Interviewer: The target is a BlaI/MecI/CopY family transcriptional regulator from Eubacteriales: MKGTVMSESELSFARIVWENAPLPSGELVTRCNEELGWKKPTTYTVLRNLCQAGIFENKQAMVSVLVSEEDYLARESEQIVNERFGGSISHFVTAFATKTKLDKEQIQALQDFIDHCEE

The starting binder is a nanobody, numbered sequentially along its chain: QVQLVESGGGMVQPGGSLRLSCAASGFTFSSNGASWVRRAPGKGPEWVSTIGRRGSSKSYADSVKGRFTISRDNAKNTLYLQMNSLKPEDTALYYCATYSYVGYKATFHWGQGTQVTVSS

Backbone model:
């Protein structure tokens, strides 16, 4: 679904919802104030926008999740690779590694993933 | 088959304590936050407490703050509510609630509830 890529601000909000849902929207306002410094109108505006985008649902002041964090990240990753790297995973990884040398933990994580997919 | 089974209710005197449990099965319990909700006789549902999916983030209704503690054990797929300093006003049927996904839609799940009765 095009238009599901969140801004950094929206993603910060979404992480709070993914962690804590289901919860009352009033409690969400409190948490966004504590964690992000947001005031109530900002929180409700973002919540409304993400509900309209089909990411979250707010019914009777209870907020729940329609698109999981894992599913969102998978969609975002696919979109980046398709739009910026012609669908090439190897091109994406090569471009990332050209500027920033992968540390040992990053290399091991990639190796573990490859081993899991082949087995 | 999604299942939520509450237990630990009973009769207790004012000032007493109870610990409620909710056993979850049929879905990935650890993926989502979870809540306790109660329904007193003749009243609609009232939210009591919510715990985040990792168990570190907790919130409570004003009426129970300082008296109730929510917790979870994701290895056992179980949600808990420790209720201390119980009052007659806490008398209610207590439900755990969470959601799972069916396609792109969240579906709320509720247990049968466990009765808590605080009699003076």

Designer: All structures here are computed models, and the binding outcomes are predictions drawn from them, not measurements.

Interviewer: The first step combines p.Arg53Tyr, p.Lys58Trp and p.Ser59Arg in the binder's CDR2 loop. Arg53 rests against target Trp18 and Glu19, shares a backbone hydrogen bond with Glu19, and forms salt bridges with Glu19 and Glu69. Binder Lys58 and Ser59 hydrogen-bond to target Arg31, and Ser59 also touches target Glu27. Is binding up, down or flat?

Designer: Far down, in the prediction, so the starting design remains our point of comparison, the reference. The variant has no reliable placement on the target, and the loss cannot be assigned to any one replacement.

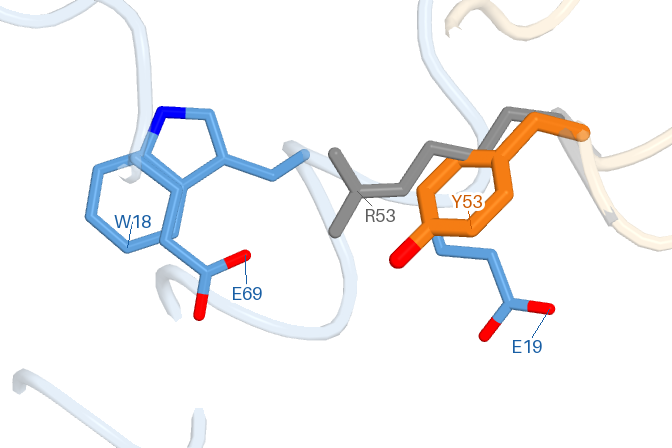
The site of p.Arg53Tyr, with the old side chain in gray, the new one in orange, and target Trp18, Glu19 and Glu69 in blue. In every panel, a dashed line is a polar contact in that particular model; the text goes by what most predictions agree on, which may be fewer bonds.

Interviewer: Will the target be bound less tightly after p.Arg53Asp alone, which replaces that same salt-bridging arginine?

Designer: Yes, far less tightly, the models suggest, and the reference stays. Again no dependable pose emerges. Aspartate would bring a negative charge near target Glu19 and Glu69, so repulsion is a plausible cause.

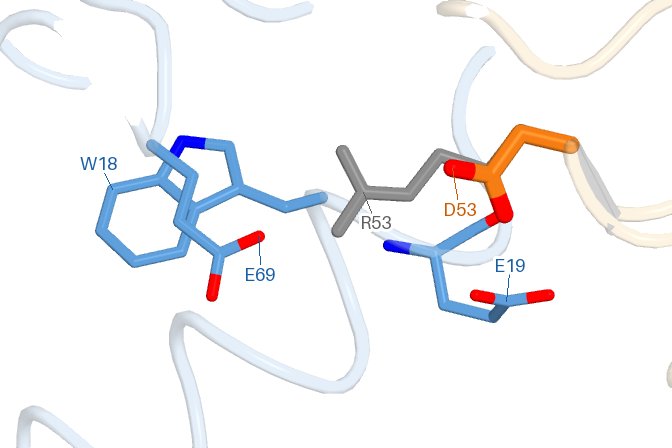
Replacement p.Arg53Asp, laid onto the reference pose beside target Trp18, Glu19 and Glu69.

Interviewer: In the binder's CDR3, Tyr99 lies against target Ala21, Pro22 and Val65. With p.Tyr99Asn, should we expect improvement?

Designer: Yes, improvement is expected, and this becomes the reference. Asn99 hydrogen-bonds to the backbone of target Val65, although binder Thr50 loses its bond to target Pro22. A short amide may suit this spot better than a large ring because it can satisfy an exposed backbone group.

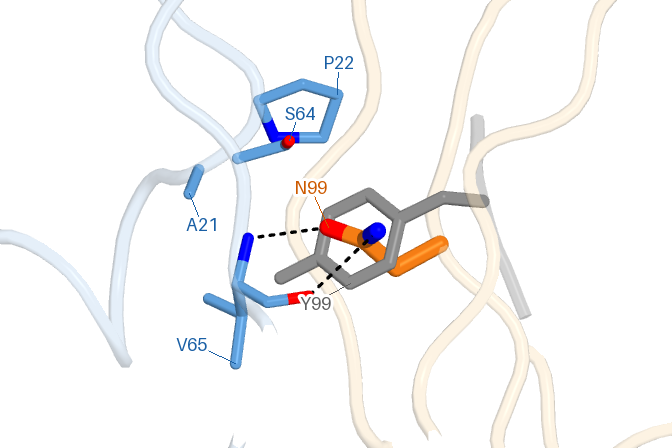
Replacement p.Tyr99Asn, with target Ala21, Pro22, Ser64 and Val65.

Interviewer: Ala106, also in CDR3, touches target Val65 and Leu66 and bonds to Leu66 backbone to backbone. Does p.Ala106Gly improve binding?

Designer: Yes, predicted binding improves, and the replacement is carried forward. Gly106 keeps the backbone bond while giving up the packing, and binder Ser59 gains a hydrogen bond to target Glu27. Removing the methyl group perhaps lets the loop settle more comfortably along the target's backbone.

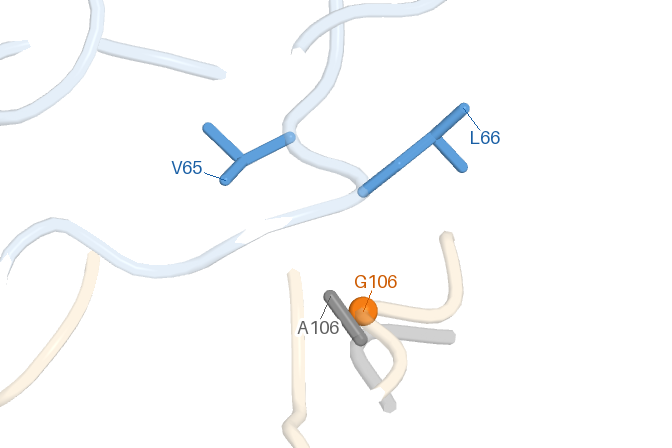
Replacement p.Ala106Gly, with target Val65 and Leu66.

Interviewer: Next come p.Asn32Ser in CDR1 with p.Tyr104Gly and p.Phe108Leu in CDR3. Asn32 only grazes target Ala21, Tyr104 brushes target Leu66, Val67 and Asp71, and Phe108 sits against target Pro22 and Ser64. Could these give a tighter hold?

Designer: Yes, a tighter hold is predicted, and all three join the reference. Ser32 hydrogen-bonds to the backbone of target Ala21, Gly104 pairs its backbone with that of target Ser68, and Leu108 keeps the phenylalanine's packing partners. Trading glancing contacts for hydrogen bonds may be what helps, but no single replacement can take the credit.

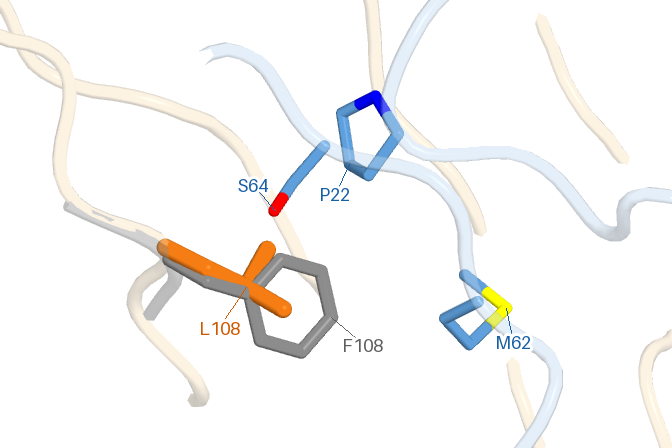
Replacement p.Phe108Leu, with target Pro22, Met62 and Ser64.

Interviewer: Binder Arg53 still bridges to target Glu19 and Glu69 and leans on target Trp18. Up, down or flat after p.Arg53Gln?

Designer: Flat, by the prediction, so the reference keeps arginine. Gln53 loses the salt bridges but retains the backbone bonds and packing with target Glu19, and adds a hydrogen bond to the backbone of target Trp18. Positive charge therefore seems dispensable here when a neutral side chain offers suitable hydrogen bonding.

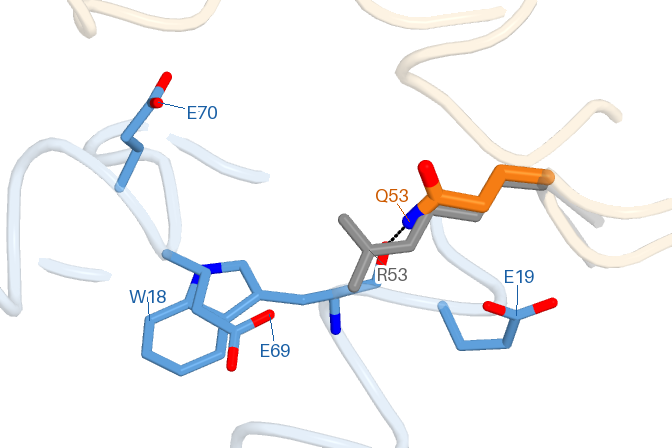
Replacement p.Arg53Gln, with target Trp18, Glu19, Glu69 and Glu70.

Interviewer: Ser57 in CDR2 hydrogen-bonds to target Asn20 and Arg31. Will the target be bound less tightly after p.Ser57Thr?

Designer: No, about equally tightly in the models, and serine stays. Thr57 keeps the bond to target Asn20 and rests against Arg31 instead of bonding to it. The shared hydroxyl probably preserves enough of serine's role.

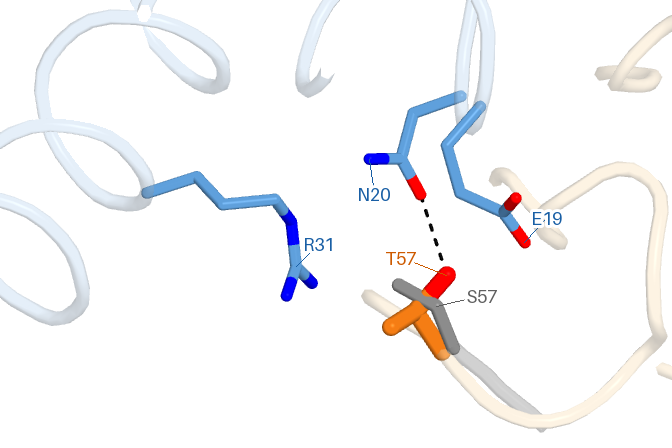
Replacement p.Ser57Thr, with target Glu19, Asn20 and Arg31.

Interviewer: Gly33 in CDR1 makes a backbone-to-backbone hydrogen bond with target Ala21. Should we expect p.Gly33Lys to improve the binder?

Designer: No, expect a large decline, which leaves the reference unchanged. Lys33 touches target Glu19 and bonds to its backbone, but the binder shifts. Its framework residues Val37 and Pro45 pick up contacts, while Ser32 loses its bond to target Ala21, Thr50 leaves target Leu23, and Arg53 loses its backbone pairing with target Glu19. The original fit probably has no room for a long side chain here.

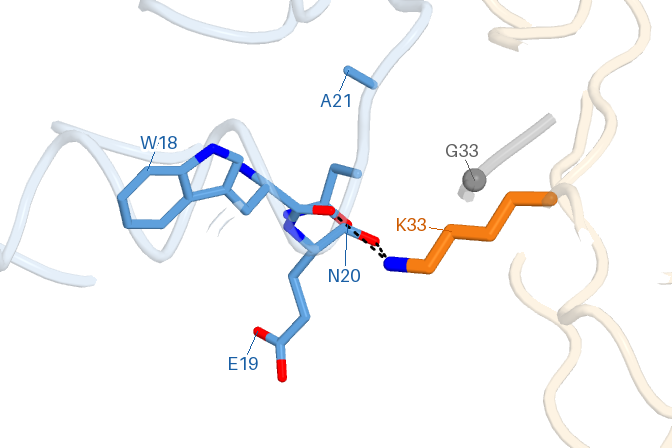
Replacement p.Gly33Lys, with target Trp18, Glu19, Asn20 and Ala21.

Interviewer: Now take p.Ser57Gly with p.Thr98Pro and p.Tyr101Arg. Binder Ser57 bonds to target Asn20 and Arg31. In CDR3, Thr98 skims target Pro22, and Tyr101 lies on target Val65 and Ser68. Does this step improve binding?

Designer: No, it makes predicted binding much worse, and none of it is kept. Gly57 bonds through its backbone to target Arg31, Pro98 has no lasting contact, and Arg101 forms a salt bridge with target Asp71. Meanwhile binder Ser32 loses its bond to target Ala21, and binder Arg53 and Arg54 each lose a backbone bond to target Glu19. Proline might distort the loop, or the tyrosine's packing might be missed, but these effects cannot be separated.

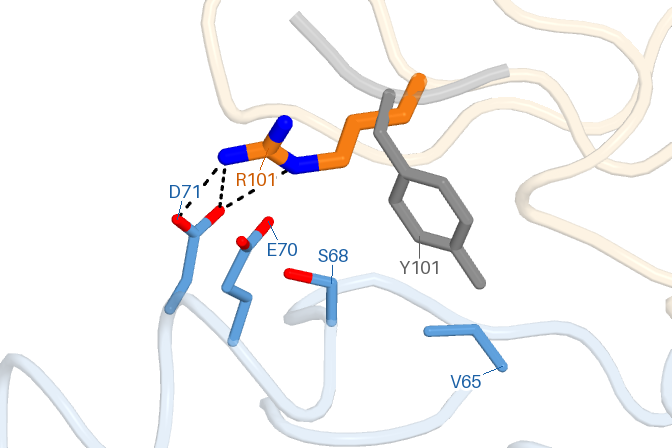
Replacement p.Tyr101Arg, with target Val65, Ser68, Glu70 and Asp71.

Interviewer: Gly52 in CDR2 has only faint contact with target Glu19 and Asn20. Could p.Gly52Pro tighten the hold?

Designer: No, the computed hold stays similar, so glycine remains. Pro52 nestles against both residues, but binder Arg53 loses a backbone bond to target Glu19. Binder Ser57 also exchanges its side-chain bonds to target Asn20 and Arg31 for a backbone bond to Arg31. The gains and losses may roughly cancel.

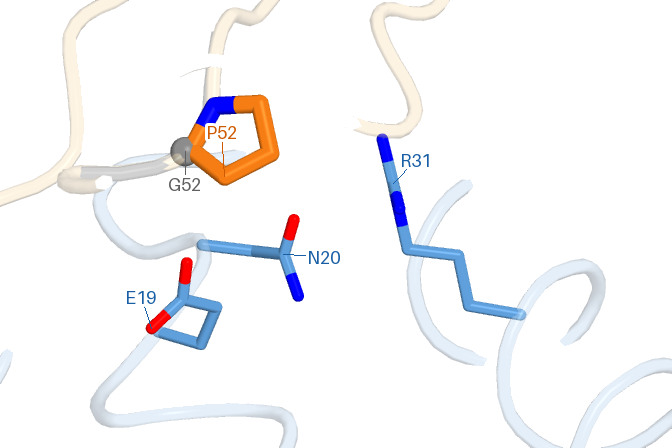
Replacement p.Gly52Pro, with target Glu19, Asn20 and Arg31.

Interviewer: Consider p.Ser32Arg in CDR1 with p.Gly103Arg and p.Leu108Asp in CDR3. Ser32 bonds to target Ala21, Gly103 hardly reaches target Asp71, and Leu108 sits against target Pro22 and Ser64. Up, down or flat?

Designer: Sharply down, as modelled, and the reference stands. Arg32 merely brushes target Ala21, Arg103 does the same with target Asp71, and Asp108 lands near the negative charge of target Glu57. New contacts from binder Trp47 and Thr50 appear not to compensate. Repulsion, lost packing and the missing hydrogen bond could each contribute.

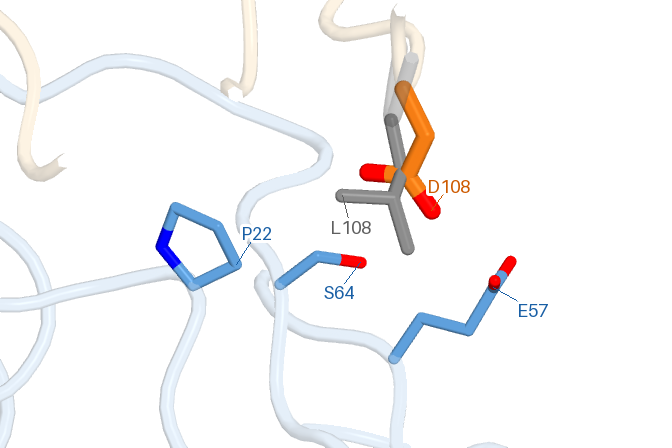
Replacement p.Leu108Asp, with target Pro22, Glu57 and Ser64.

Interviewer: Ile51 in CDR2 just grazes target Asn20. Will binding be looser after p.Ile51Ser?

Designer: No, it is predicted to be about as tight, and the reference keeps isoleucine. Ser51 has the same marginal contact, which suggests this side chain contributes little to the interface.

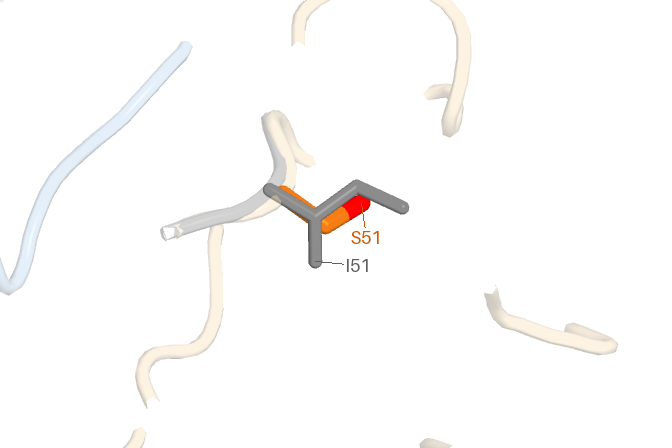
Replacement p.Ile51Ser, with no target residue near enough to be drawn.

Interviewer: Back at binder Gly52, with its light touch on target Glu19 and Asn20, should we expect improvement from p.Gly52Tyr?

Designer: No, expect a decline, so it is set aside. Tyr52 presses against both residues and hydrogen-bonds to target Glu35, while binder Arg53 loses a backbone bond to target Glu19 and binder Ser57 its bond to target Asn20. Proline loses those bonds too without a penalty, so they don't explain the result. The larger ring may simply be harder to accommodate.

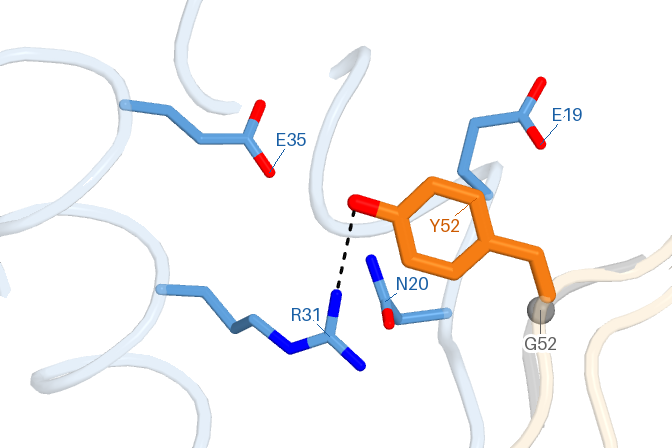
Replacement p.Gly52Tyr, with target Glu19, Asn20, Arg31 and Glu35.

Interviewer: Thr107 in CDR3 scarcely meets target Val65. Does p.Thr107Asn improve binding?

Designer: No, the prediction is roughly neutral, and threonine stays. Asn107 is just as peripheral, so exchanging these polar side chains probably alters little at the target's surface.

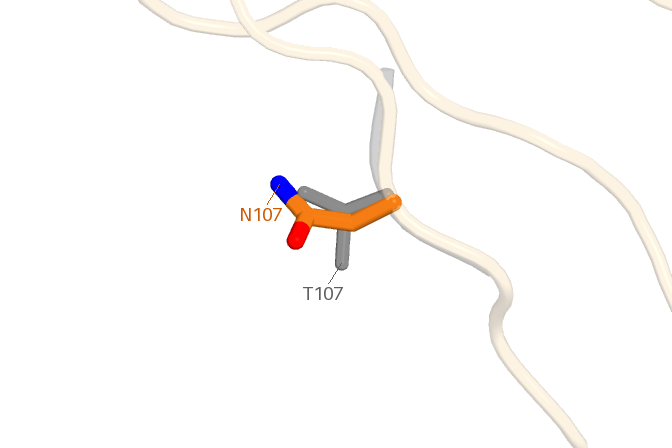
Replacement p.Thr107Asn, with no target residue within drawing distance.

Interviewer: Gly103 in CDR3 makes slight contact with target Asp71. Could p.Gly103Asp give a tighter hold?

Designer: No, the expected hold stays similar, and the reference is unchanged. Asp103 still only skims target Asp71, perhaps leaving the like charges too far apart or too exposed to water to repel much.

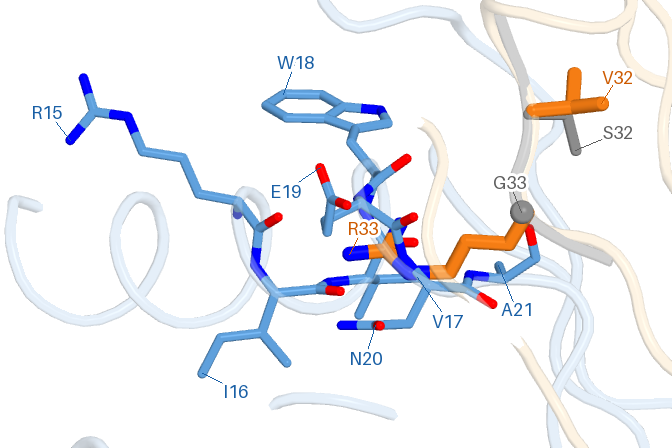
Replacements p.Gly33Arg and p.Ser32Val, laid onto the reference pose beside target Arg15 through Ala21.

Interviewer: That pair, p.Ser32Val and p.Gly33Arg, belongs with p.Leu108His in the step just before p.Gly103Asp, against the same reference. Binder Ser32 and Gly33 bond to the backbone of target Ala21, and Leu108 touches target Pro22 and Ser64. Up, down or flat?

Designer: Far down, in the prediction, and none is kept. There is no trustworthy pose to read contacts from. Crowding by Arg33 would agree with the lysine result, though the other replacements may share the blame. The later p.Gly103Asp step carries none of them.

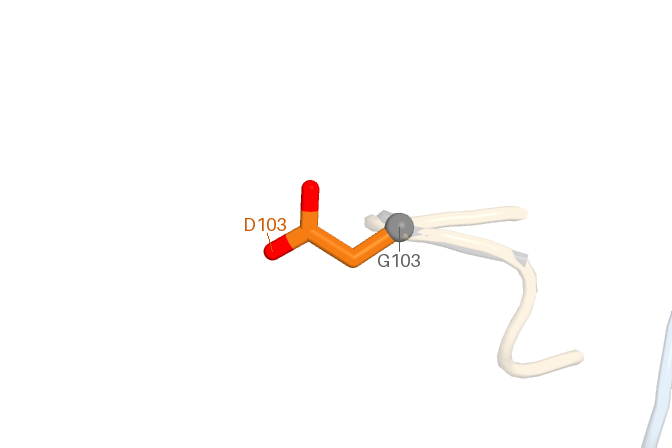
Replacement p.Gly103Asp, with no target residue close enough to be drawn.

Interviewer: Which design comes out best overall?

Designer: The reference carrying p.Asn32Ser, p.Tyr99Asn, p.Tyr104Gly, p.Ala106Gly and p.Phe108Leu. It has a confidently modelled interface and is predicted to bind far better than the start: QVQLVESGGGMVQPGGSLRLSCAASGFTFSSSGASWVRRAPGKGPEWVSTIGRRGSSKSYADSVKGRFTISRDNAKNTLYLQMNSLKPEDTALYYCATNSYVGGKGTLHWGQGTQVTVSS

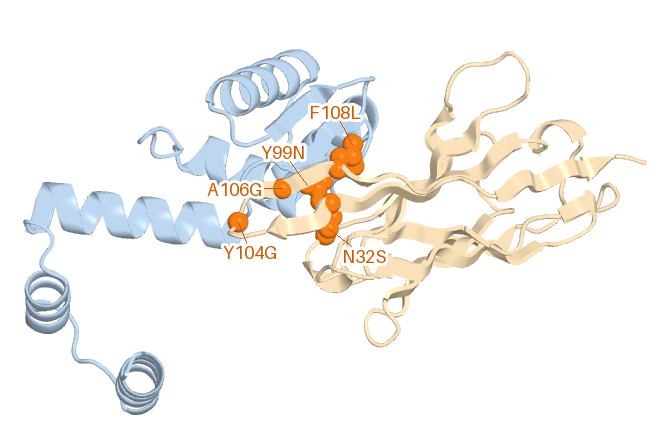
The whole final complex, with the target pale blue, the binder pale orange, and side chains that differ from the start as orange spheres.

Interviewer: What does this target want from a binder?

Designer: The predictions favor small residues that hydrogen-bond to its backbone. Binder Ser32, Gly33 and Ser35 engage target Ala21 and Pro22, while binder Asn99, Gly106 and Gly104 engage target Val65, Leu66 and Ser68 respectively. Binder Trp47, Thr50, Tyr101, Leu108 and Trp110 supply uncharged packing surfaces around them. In CDR2, Arg53 and Arg54 meet target Glu19, with glutamine serving about as well at 53, and a small hydroxyl side chain at 57 suits target Asn20 and Arg31.

They disfavor a long side chain at binder position 33, aspartate at 53 and tyrosine at 52. Aspartate at 108, proline at 98 and arginine at 101 are also suspect, though they appear only in combinations. Preserving the close backbone fit seems to matter more than adding contacts or salt bridges.